# Side chains at the interface of an MsrA minibinder

The target is peptide methionine sulfoxide reductase MsrA: MKKLLTLLLVTISCQFIYAQNMENQLPSWNKLTDFEKHVIVDKGTERPGTGIYNAHFEEGTYTCKRCDSPLYTSGDKFDGHCGWPSFDDEIEGAVKRKTDKDGRRTEILCANCDAHLGHVFEGEHLTDKNVRHCVNSVSLNFEPVIVAEENVAIFAGGCFWGVEYYFAELPGVTKTEVGYTGGKKNNPSYREVCYTDTGHAEALQVTYDPSKVTYEELAKLFFEIHDPTQVDRQGPDVGTQYRSEVFYTNNNQKEIAEKLIAELEDNGYKVATKVTEASTFWDAEEYHQMYYFKKDKTPYCHIKTKRFE

The starting design is a 68-residue helical minibinder: MRIMTLEEIGQKAKEEYIDSPDPEAEIPHYMAQLYAETGLEKLVSDEEFAAYLRKFMFKVIAELAARQ

Predicted complex (target, then binder):
Amino acid sequence: MKKLLTLLLVTISCQFIYAQNMENQLPSWNKLTDFEKHVIVDKGTERPGTGIYNAHFEEGTYTCKRCDSPLYTSGDKFDGHCGWPSFDDEIEGAVKRKTDKDGRRTEILCANCDAHLGHVFEGEHLTDKNVRHCVNSVSLNFEPVIVAEENVAIFAGGCFWGVEYYFAELPGVTKTEVGYTGGKKNNPSYREVCYTDTGHAEALQVTYDPSKVTYEELAKLFFEIHDPTQVDRQGPDVGTQYRSEVFYTNNNQKEIAEKLIAELEDNGYKVATKVTEASTFWDAEEYHQMYYFKKDKTPYCHIKTKRFE
Amino acid sequence: MRIMTLEEIGQKAKEEYIDSPDPEAEIPHYMAQLYAETGLEKLVSDEEFAAYLRKFMFKVIAELAARQ
């Protein structure tokens, strides 16, 4: 009786310790919707032709929806004509294989977190590699290559809601996106940017028609809608994510930004704005896009002030 | 008119936005709006406001986690 009770207590203690260790050592996995859990956890399959990445051929890296591990590069993506994203190779060591219970197909899983990705097929001769990873879009996120296109301007000037307010309806601006850039954390969340040391700024990416508005006009507006003399803050918004920074995509933008800073300094401003080469721009959640327009409100600390002649 | 305290600003923002789609963004920015627009910025430094905001938001984040 005493030995059986001791064995039972040890068994219960091991199960409890194992469960606590699982919870305490789980990576910071992304929250999944019920449909995402159906695919990723329960090994379901999206309907063919419905995934957001089916006809998606943008340059970048596809990552695991659940754990953010890199899985595939865009260079390995091809049109498999099957209704799901298709890749003919994986990032080394990123994907593992497991034969289905019925023995007919080979399942592919995220090697880091075991998220279900889909199935792999060989021998179809669709590419020279003769391999097709058939992957559910809901199992993936996408990290684009750094945007270095002409006609893109990137500014950080405090809360990106307020910066977007002034650019979104400006004649010649064709698109605005609020997001995070200038830091080291890949695929950052709002919480991570605000409460951990990611190095990211809240920023606005502006796409524009250069025949209708110039970069210099955009940069002047940027310097006039925030206080460029504040360090790691914009009014009551305190933190490195609220810093003043211009992220240039080419040398012409750098030269214009530096010229405007020199003009501001000649006008008596002690300019704190950093001028930095652009890096990956991470889109913020849809909730953050066009915020003041959706709410029919105006910014509390982004007030346009004439600073140039 | 009566200037709101830091505690009143926090409570008002939480009441307004705790059930919104992104309370972690809405609450701190509404607190900053109230701080600037109601005149509290003349009585409480930006550094003091930011310190309170961070402490308040850690409590909000803990509450949101407990609601799941």

The site is rich in aromatic residues. The binder's second helix lies against the target's Trp161, Tyr190, Tyr287, Tyr291 and Tyr300, while its third helix meets Tyr195 and a target loop carrying Arg233, Pro236 and Val238. All structures and binding effects here are computed, not measured. Each variant is built on the best design so far, the incumbent, and compared with it.

1. Tyr17, on the binder's first helix, hydrogen-bonds to the target's Lys297. Is predicted binding weaker or stronger with Tyr17Trp? Weaker, so the starting design stays. The variant has no reliable bound pose, but tryptophan is bulkier and lacks the hydroxyl, and either difference could matter.

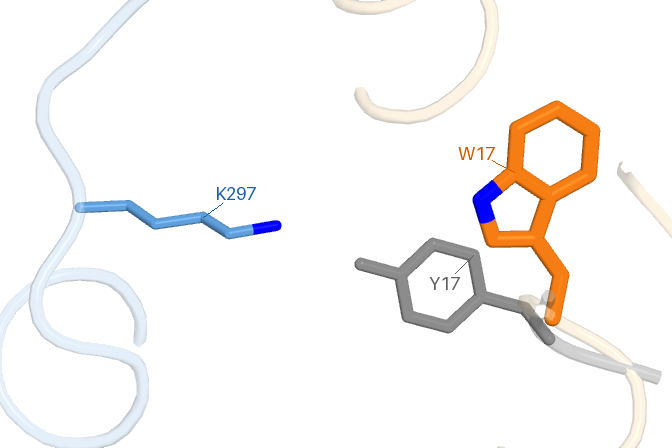
Tyr17Trp overlaid on the incumbent's pose, with the old side chain gray, the new one orange and the target's Lys297 blue. The close-ups each come from a single predicted structure, whose polar contacts are dashed; the text follows the consensus of the predictions, so the two can differ.

2. Arg54, on the binder's third helix, only grazes the target's Cys194 and Tyr195. Is predicted binding diminished in the Arg54Leu variant? Yes, it is diminished. The complex cannot be modelled with confidence, though a shorter, branched side chain may suit this spot less well than a long, flexible one.

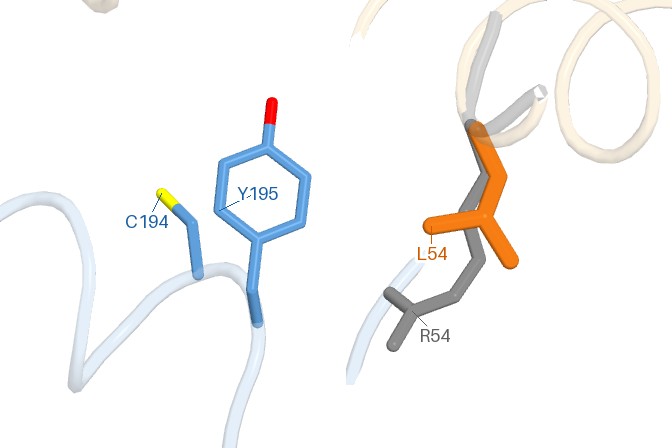
Arg54Leu overlaid on the incumbent's pose, beside the target's Cys194 and Tyr195.

3. The binder's Asp46 rests against the target's Arg233 and forms a salt bridge with it. Is the interaction likely to be reinforced by Asp46Tyr, together with Arg54Ile near the target's Tyr195? No, it is likely undermined. No dependable pose emerges. Losing the charge pair could be responsible, as could branching at position 54.

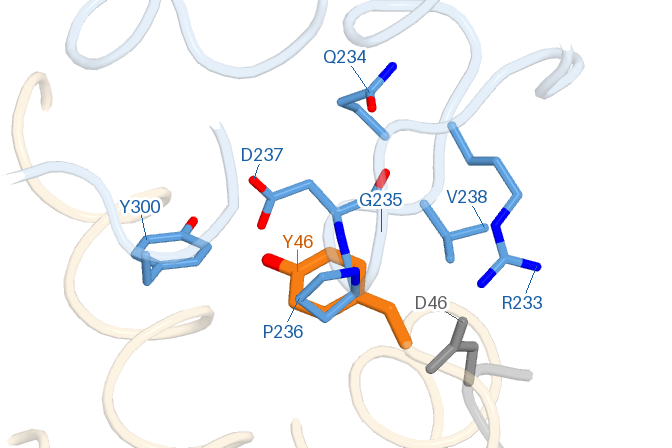
Asp46Tyr overlaid on the incumbent's pose, with the target's Arg233 to Val238 loop and Tyr300.

4. The binder's Glu26 hydrogen-bonds to the target's Tyr287 and Tyr291 and pairs with Lys295. How does Glu26Arg, combined with Arg54Ala at the lightly touching position 54, affect the bound state? It is predicted to be destabilised, and its geometry is uncertain. Placing a positive charge opposite lysine is a plausible cause, though the alanine may share the blame.

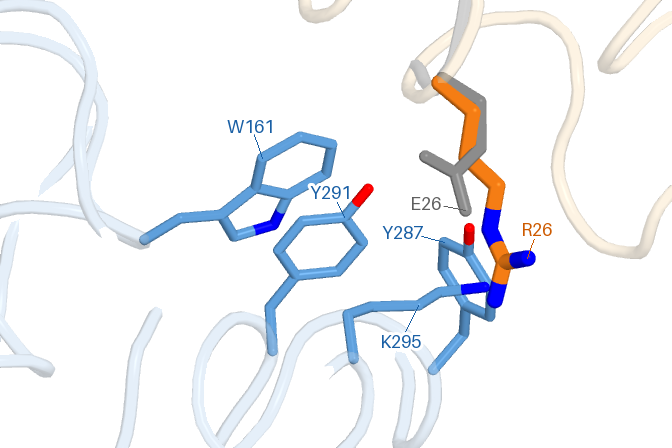
Glu26Arg overlaid on the incumbent's pose, among the target's Trp161, Tyr287, Tyr291 and Lys295.

5. The binder's Ile61 leans on the target's Tyr195, which Arg54 also brushes. Weaker or stronger: binding with Arg54Met and Ile61Asp? Weaker, by prediction, with no trustworthy pose to inspect. A charged aspartate is probably a poor substitute for isoleucine against an aromatic ring, but this variant alone cannot separate the replacements.

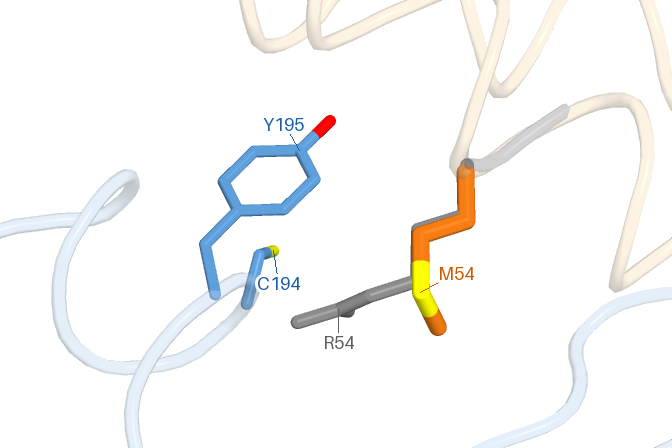
Arg54Met overlaid on the incumbent's pose, next to the target's Cys194 and Tyr195.

6. The binder's small Ala25 sits against the target's Trp161 and Tyr190. Is binding diminished in the Ala25Tyr variant? No, it is computed to be about the same, and the incumbent stays. The tyrosine keeps Tyr190 and trades Trp161 for the target's Tyr287 and His288. Elsewhere, the binder's Glu24 and Ile61 gain packing against the target's Arg191, while binder Tyr17 loses its hydrogen bond. Gains and losses may cancel.

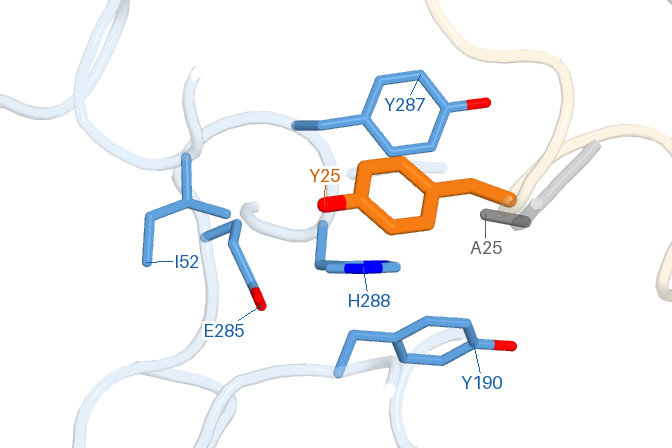
Ala25Tyr near the target's Tyr190, Tyr287 and His288, with the old binder overlaid on the new pose.

7. Ile61Trp puts a large ring where the binder's isoleucine meets the target's Tyr195. Is the interaction likely to be reinforced? No, it is likely left as is, and isoleucine remains. Tryptophan still touches Tyr195 and also reaches the target's Arg191, suggesting that extra bulk fits here but adds little.

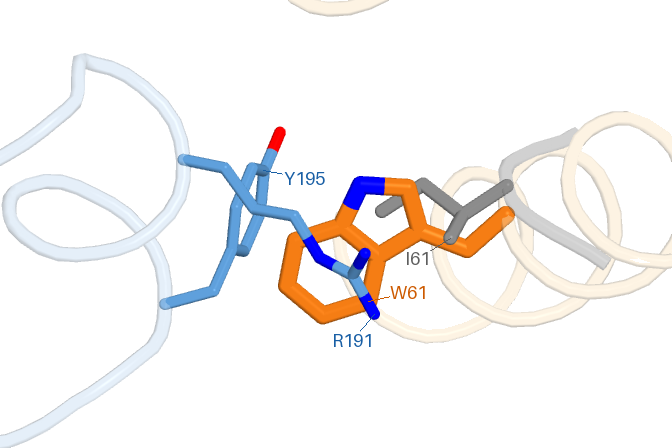
Ile61Trp with the target's Arg191 and Tyr195.

8. Arg54Met, at the glancing contact with the target's Cys194 and Tyr195, now comes with Gln68Ser at the binder's tail, which has no lasting target contact. What is the impact on the bound state? It is essentially unaltered in the prediction, so neither replacement is kept. Met54 lies against Tyr195, and the binder's Glu24 gains a backbone hydrogen bond with that tyrosine. This tolerance points to Ile61Asp as the likelier problem in variant 5.

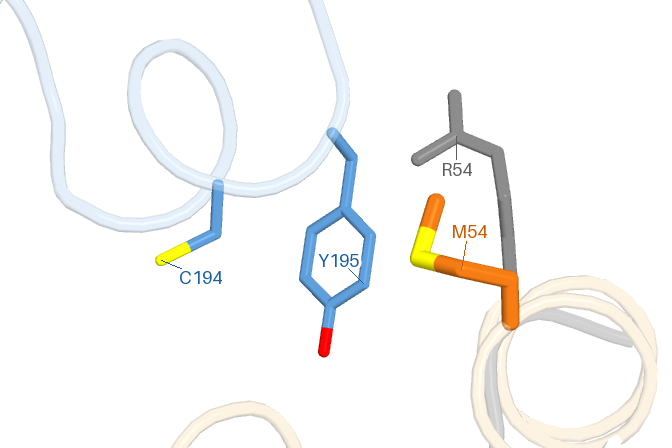
Arg54Met with the target's Cys194 and Tyr195.

9. The binder's Ala32 nestles against the target's Pro236 and Tyr300. Is binding expected to be weaker or stronger with Ala32Glu? Weaker, and the starting design remains the incumbent. The variant finds no convincing pose, probably because glutamate brings both bulk and charge into a snug, largely nonpolar spot.

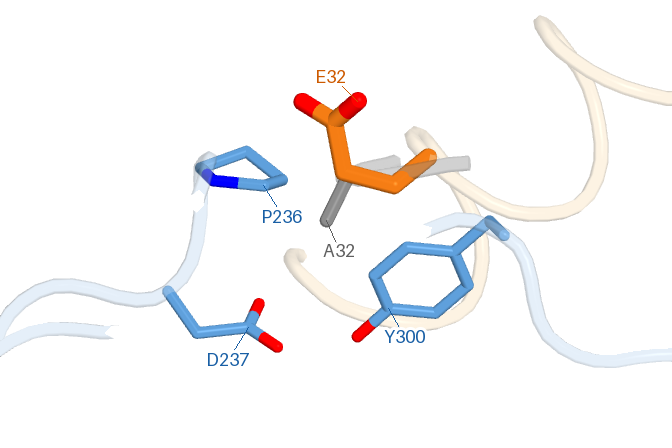
Ala32Glu with the target's Pro236, Asp237 and Tyr300.

10. Asp22, in the loop before the binder's second helix, touches the target's Tyr287. Is predicted binding diminished in the Asp22Asn variant? No, it is greatly enhanced, and this variant becomes the incumbent. Asparagine touches the same tyrosine, so the contacts do not explain the gain. One possibility is that removing a negative charge eases repulsion from the target's nearby Glu285.

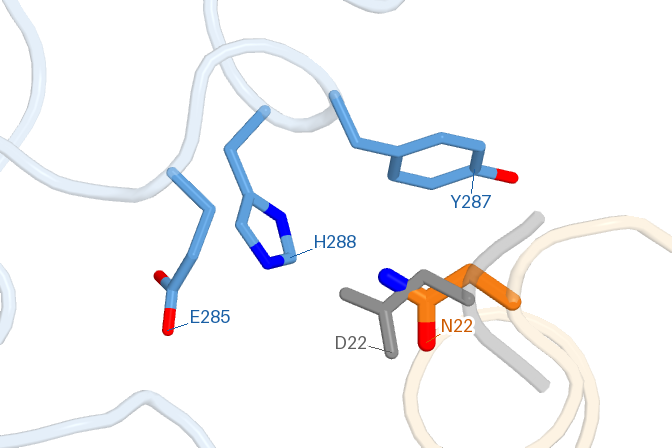
Asp22Asn with the target's Glu285, Tyr287 and His288.

11. Ala36, on the binder's second helix, makes no consistent contact with the target. Is the interaction likely to be reinforced by Ala36Met? Yes, likely reinforced, and Met36 joins Asn22 in the incumbent. The longer side chain reaches the target's Pro236, plausibly adding useful nonpolar packing. The binder's His29 also changes partners, which may contribute: it gains packing and a hydrogen bond with the target's Tyr292, while losing contact with Cys159 and Tyr242 and its hydrogen bond to Tyr190.

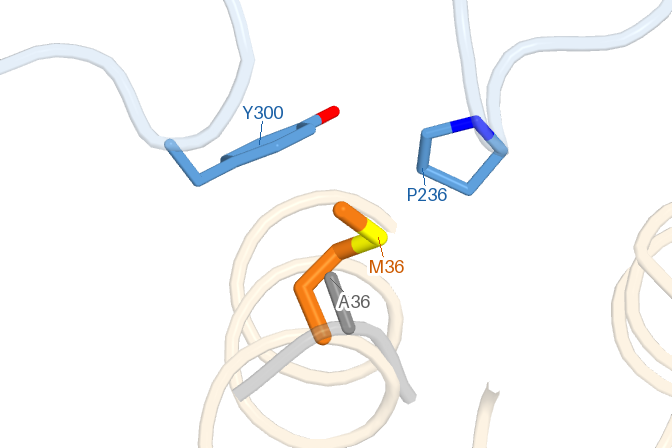
Ala36Met with the target's Pro236 and Tyr300.

12. The binder's Asp46 pairs with the target's Arg233, while its Leu53 has no regular partner across the interface. How would you characterise the impact of Asp46Ala and Leu53Lys on the bound state? It is predicted to be stabilised, and both are carried forward. Ala46 only skims the Arg233 loop, but Lys53 forms a salt bridge with the target's Asp237, and binder Glu24 gains packing against target Arg191. The new charge pair may outweigh the lost one, although neither replacement can be credited alone.

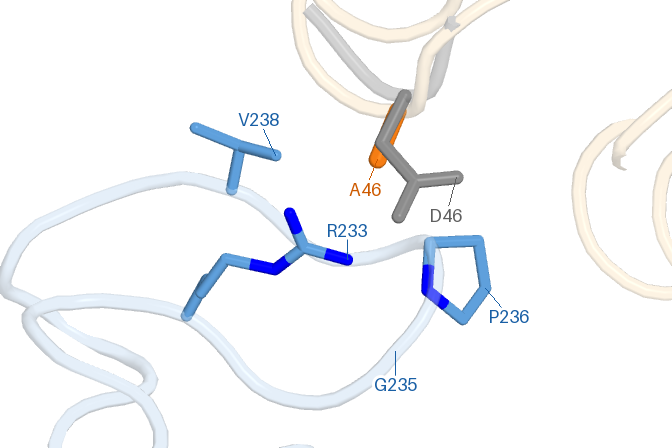
Asp46Ala with the target's Arg233, Gly235, Pro236 and Val238.

13. Gly10 lies in the binder's first helix, away from the target. Weaker or stronger: predicted binding with Gly10Ala? Neither, so glycine stays. Alanine does not reach the target either, and its greater preference for helices brings no evident benefit.

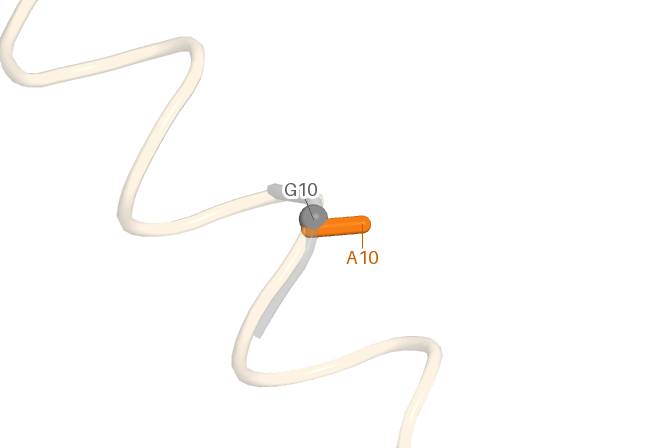
Gly10Ala, with no target residue close enough to draw.

14. The incumbent's Asn22 rests on the target's Tyr287. Is binding diminished in the Asn22Thr variant? No, it is modelled as about equal, and asparagine is retained. Threonine keeps the same contact. Two differently shaped neutral residues doing equally well supports the idea that aspartate's charge is the drawback here.

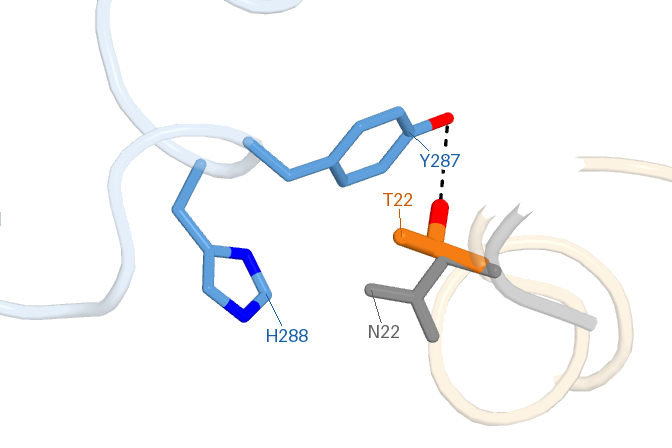
Asn22Thr with the target's Tyr287 and His288.

15. Met1 begins the binder chain and has no steady hold on the target. Is the interaction likely to be reinforced by Met1Gln? No, it is likely unchanged, and the incumbent stands. Glutamine also stays clear of the target, presumably too far away to matter.

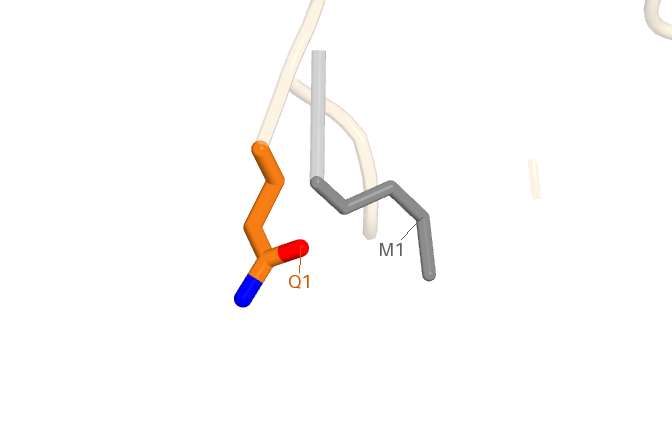
Met1Gln, with no target residue near enough to show.

16. The binder's Met36 contacts the target's Pro236, whereas binder Lys55 has no persistent target contact. What do Met36Val and Lys55Glu do to the bound state? They leave it about the same in the prediction, and neither is adopted. Valine still meets the proline, and Glu55 gains no target partner. Position 36 seems to accept more than one hydrophobic shape.

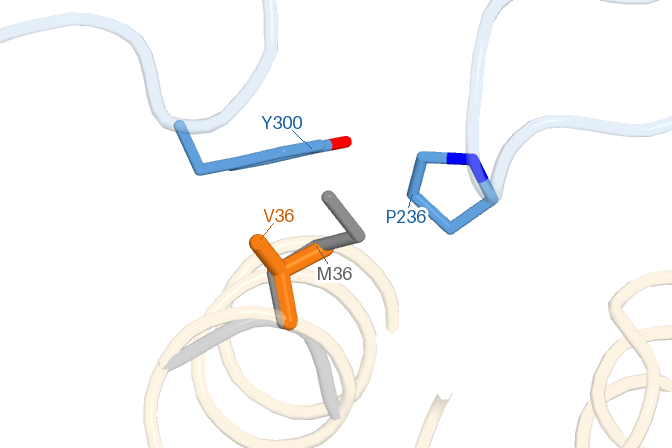
Met36Val with the target's Pro236 and Tyr300.

The best design overall is variant 12, which carries Asp22Asn, Ala36Met, Asp46Ala and Leu53Lys. It is predicted to bind far better than the start, with a confidently modelled interface.

Its sequence is: MRIMTLEEIGQKAKEEYIDSPNPEAEIPHYMAQLYMETGLEKLVSAEEFAAYKRKFMFKVIAELAARQ

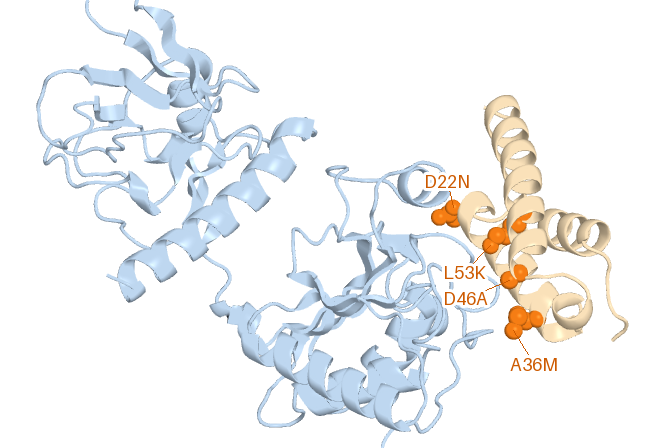
The whole final complex, with the target pale blue, the binder pale orange and the side chains that differ from the start as orange spheres.

What does this target want from a binder? The predictions favor a second helix fitted closely to its aromatic residues. The binder's Glu26 engages the target's Tyr287, Tyr291 and Lys295, binder His29 sits among Trp161, Tyr291, Tyr292 and Tyr300, and binder Glu24 pairs with Arg191. Just before that helix, position 22 gives the largest predicted gain, favoring neutral asparagine or threonine over aspartate.

Around the target's Pro236, the favored binder surface is largely nonpolar: a small Ala32, aromatic Tyr35 and Phe49, and methionine or valine at 36. Complementary charges flank it, with the binder's Glu47 facing the target's Arg233 and its Lys53 facing Asp237. The target's Tyr195 is best served by a long, unbranched side chain at binder position 54 and hydrophobic ones at 58 and 61.

The predictions argue against acidic residues at binder positions 22 and 32, tryptophan at 17 and leucine at 54. Aspartate at 61 is probably unfavorable too, while arginine at 26 and tyrosine at 46 are suspect only from paired replacements. Larger rings at 25 or 61, and the replacements tried away from the interface, bring no predicted advantage.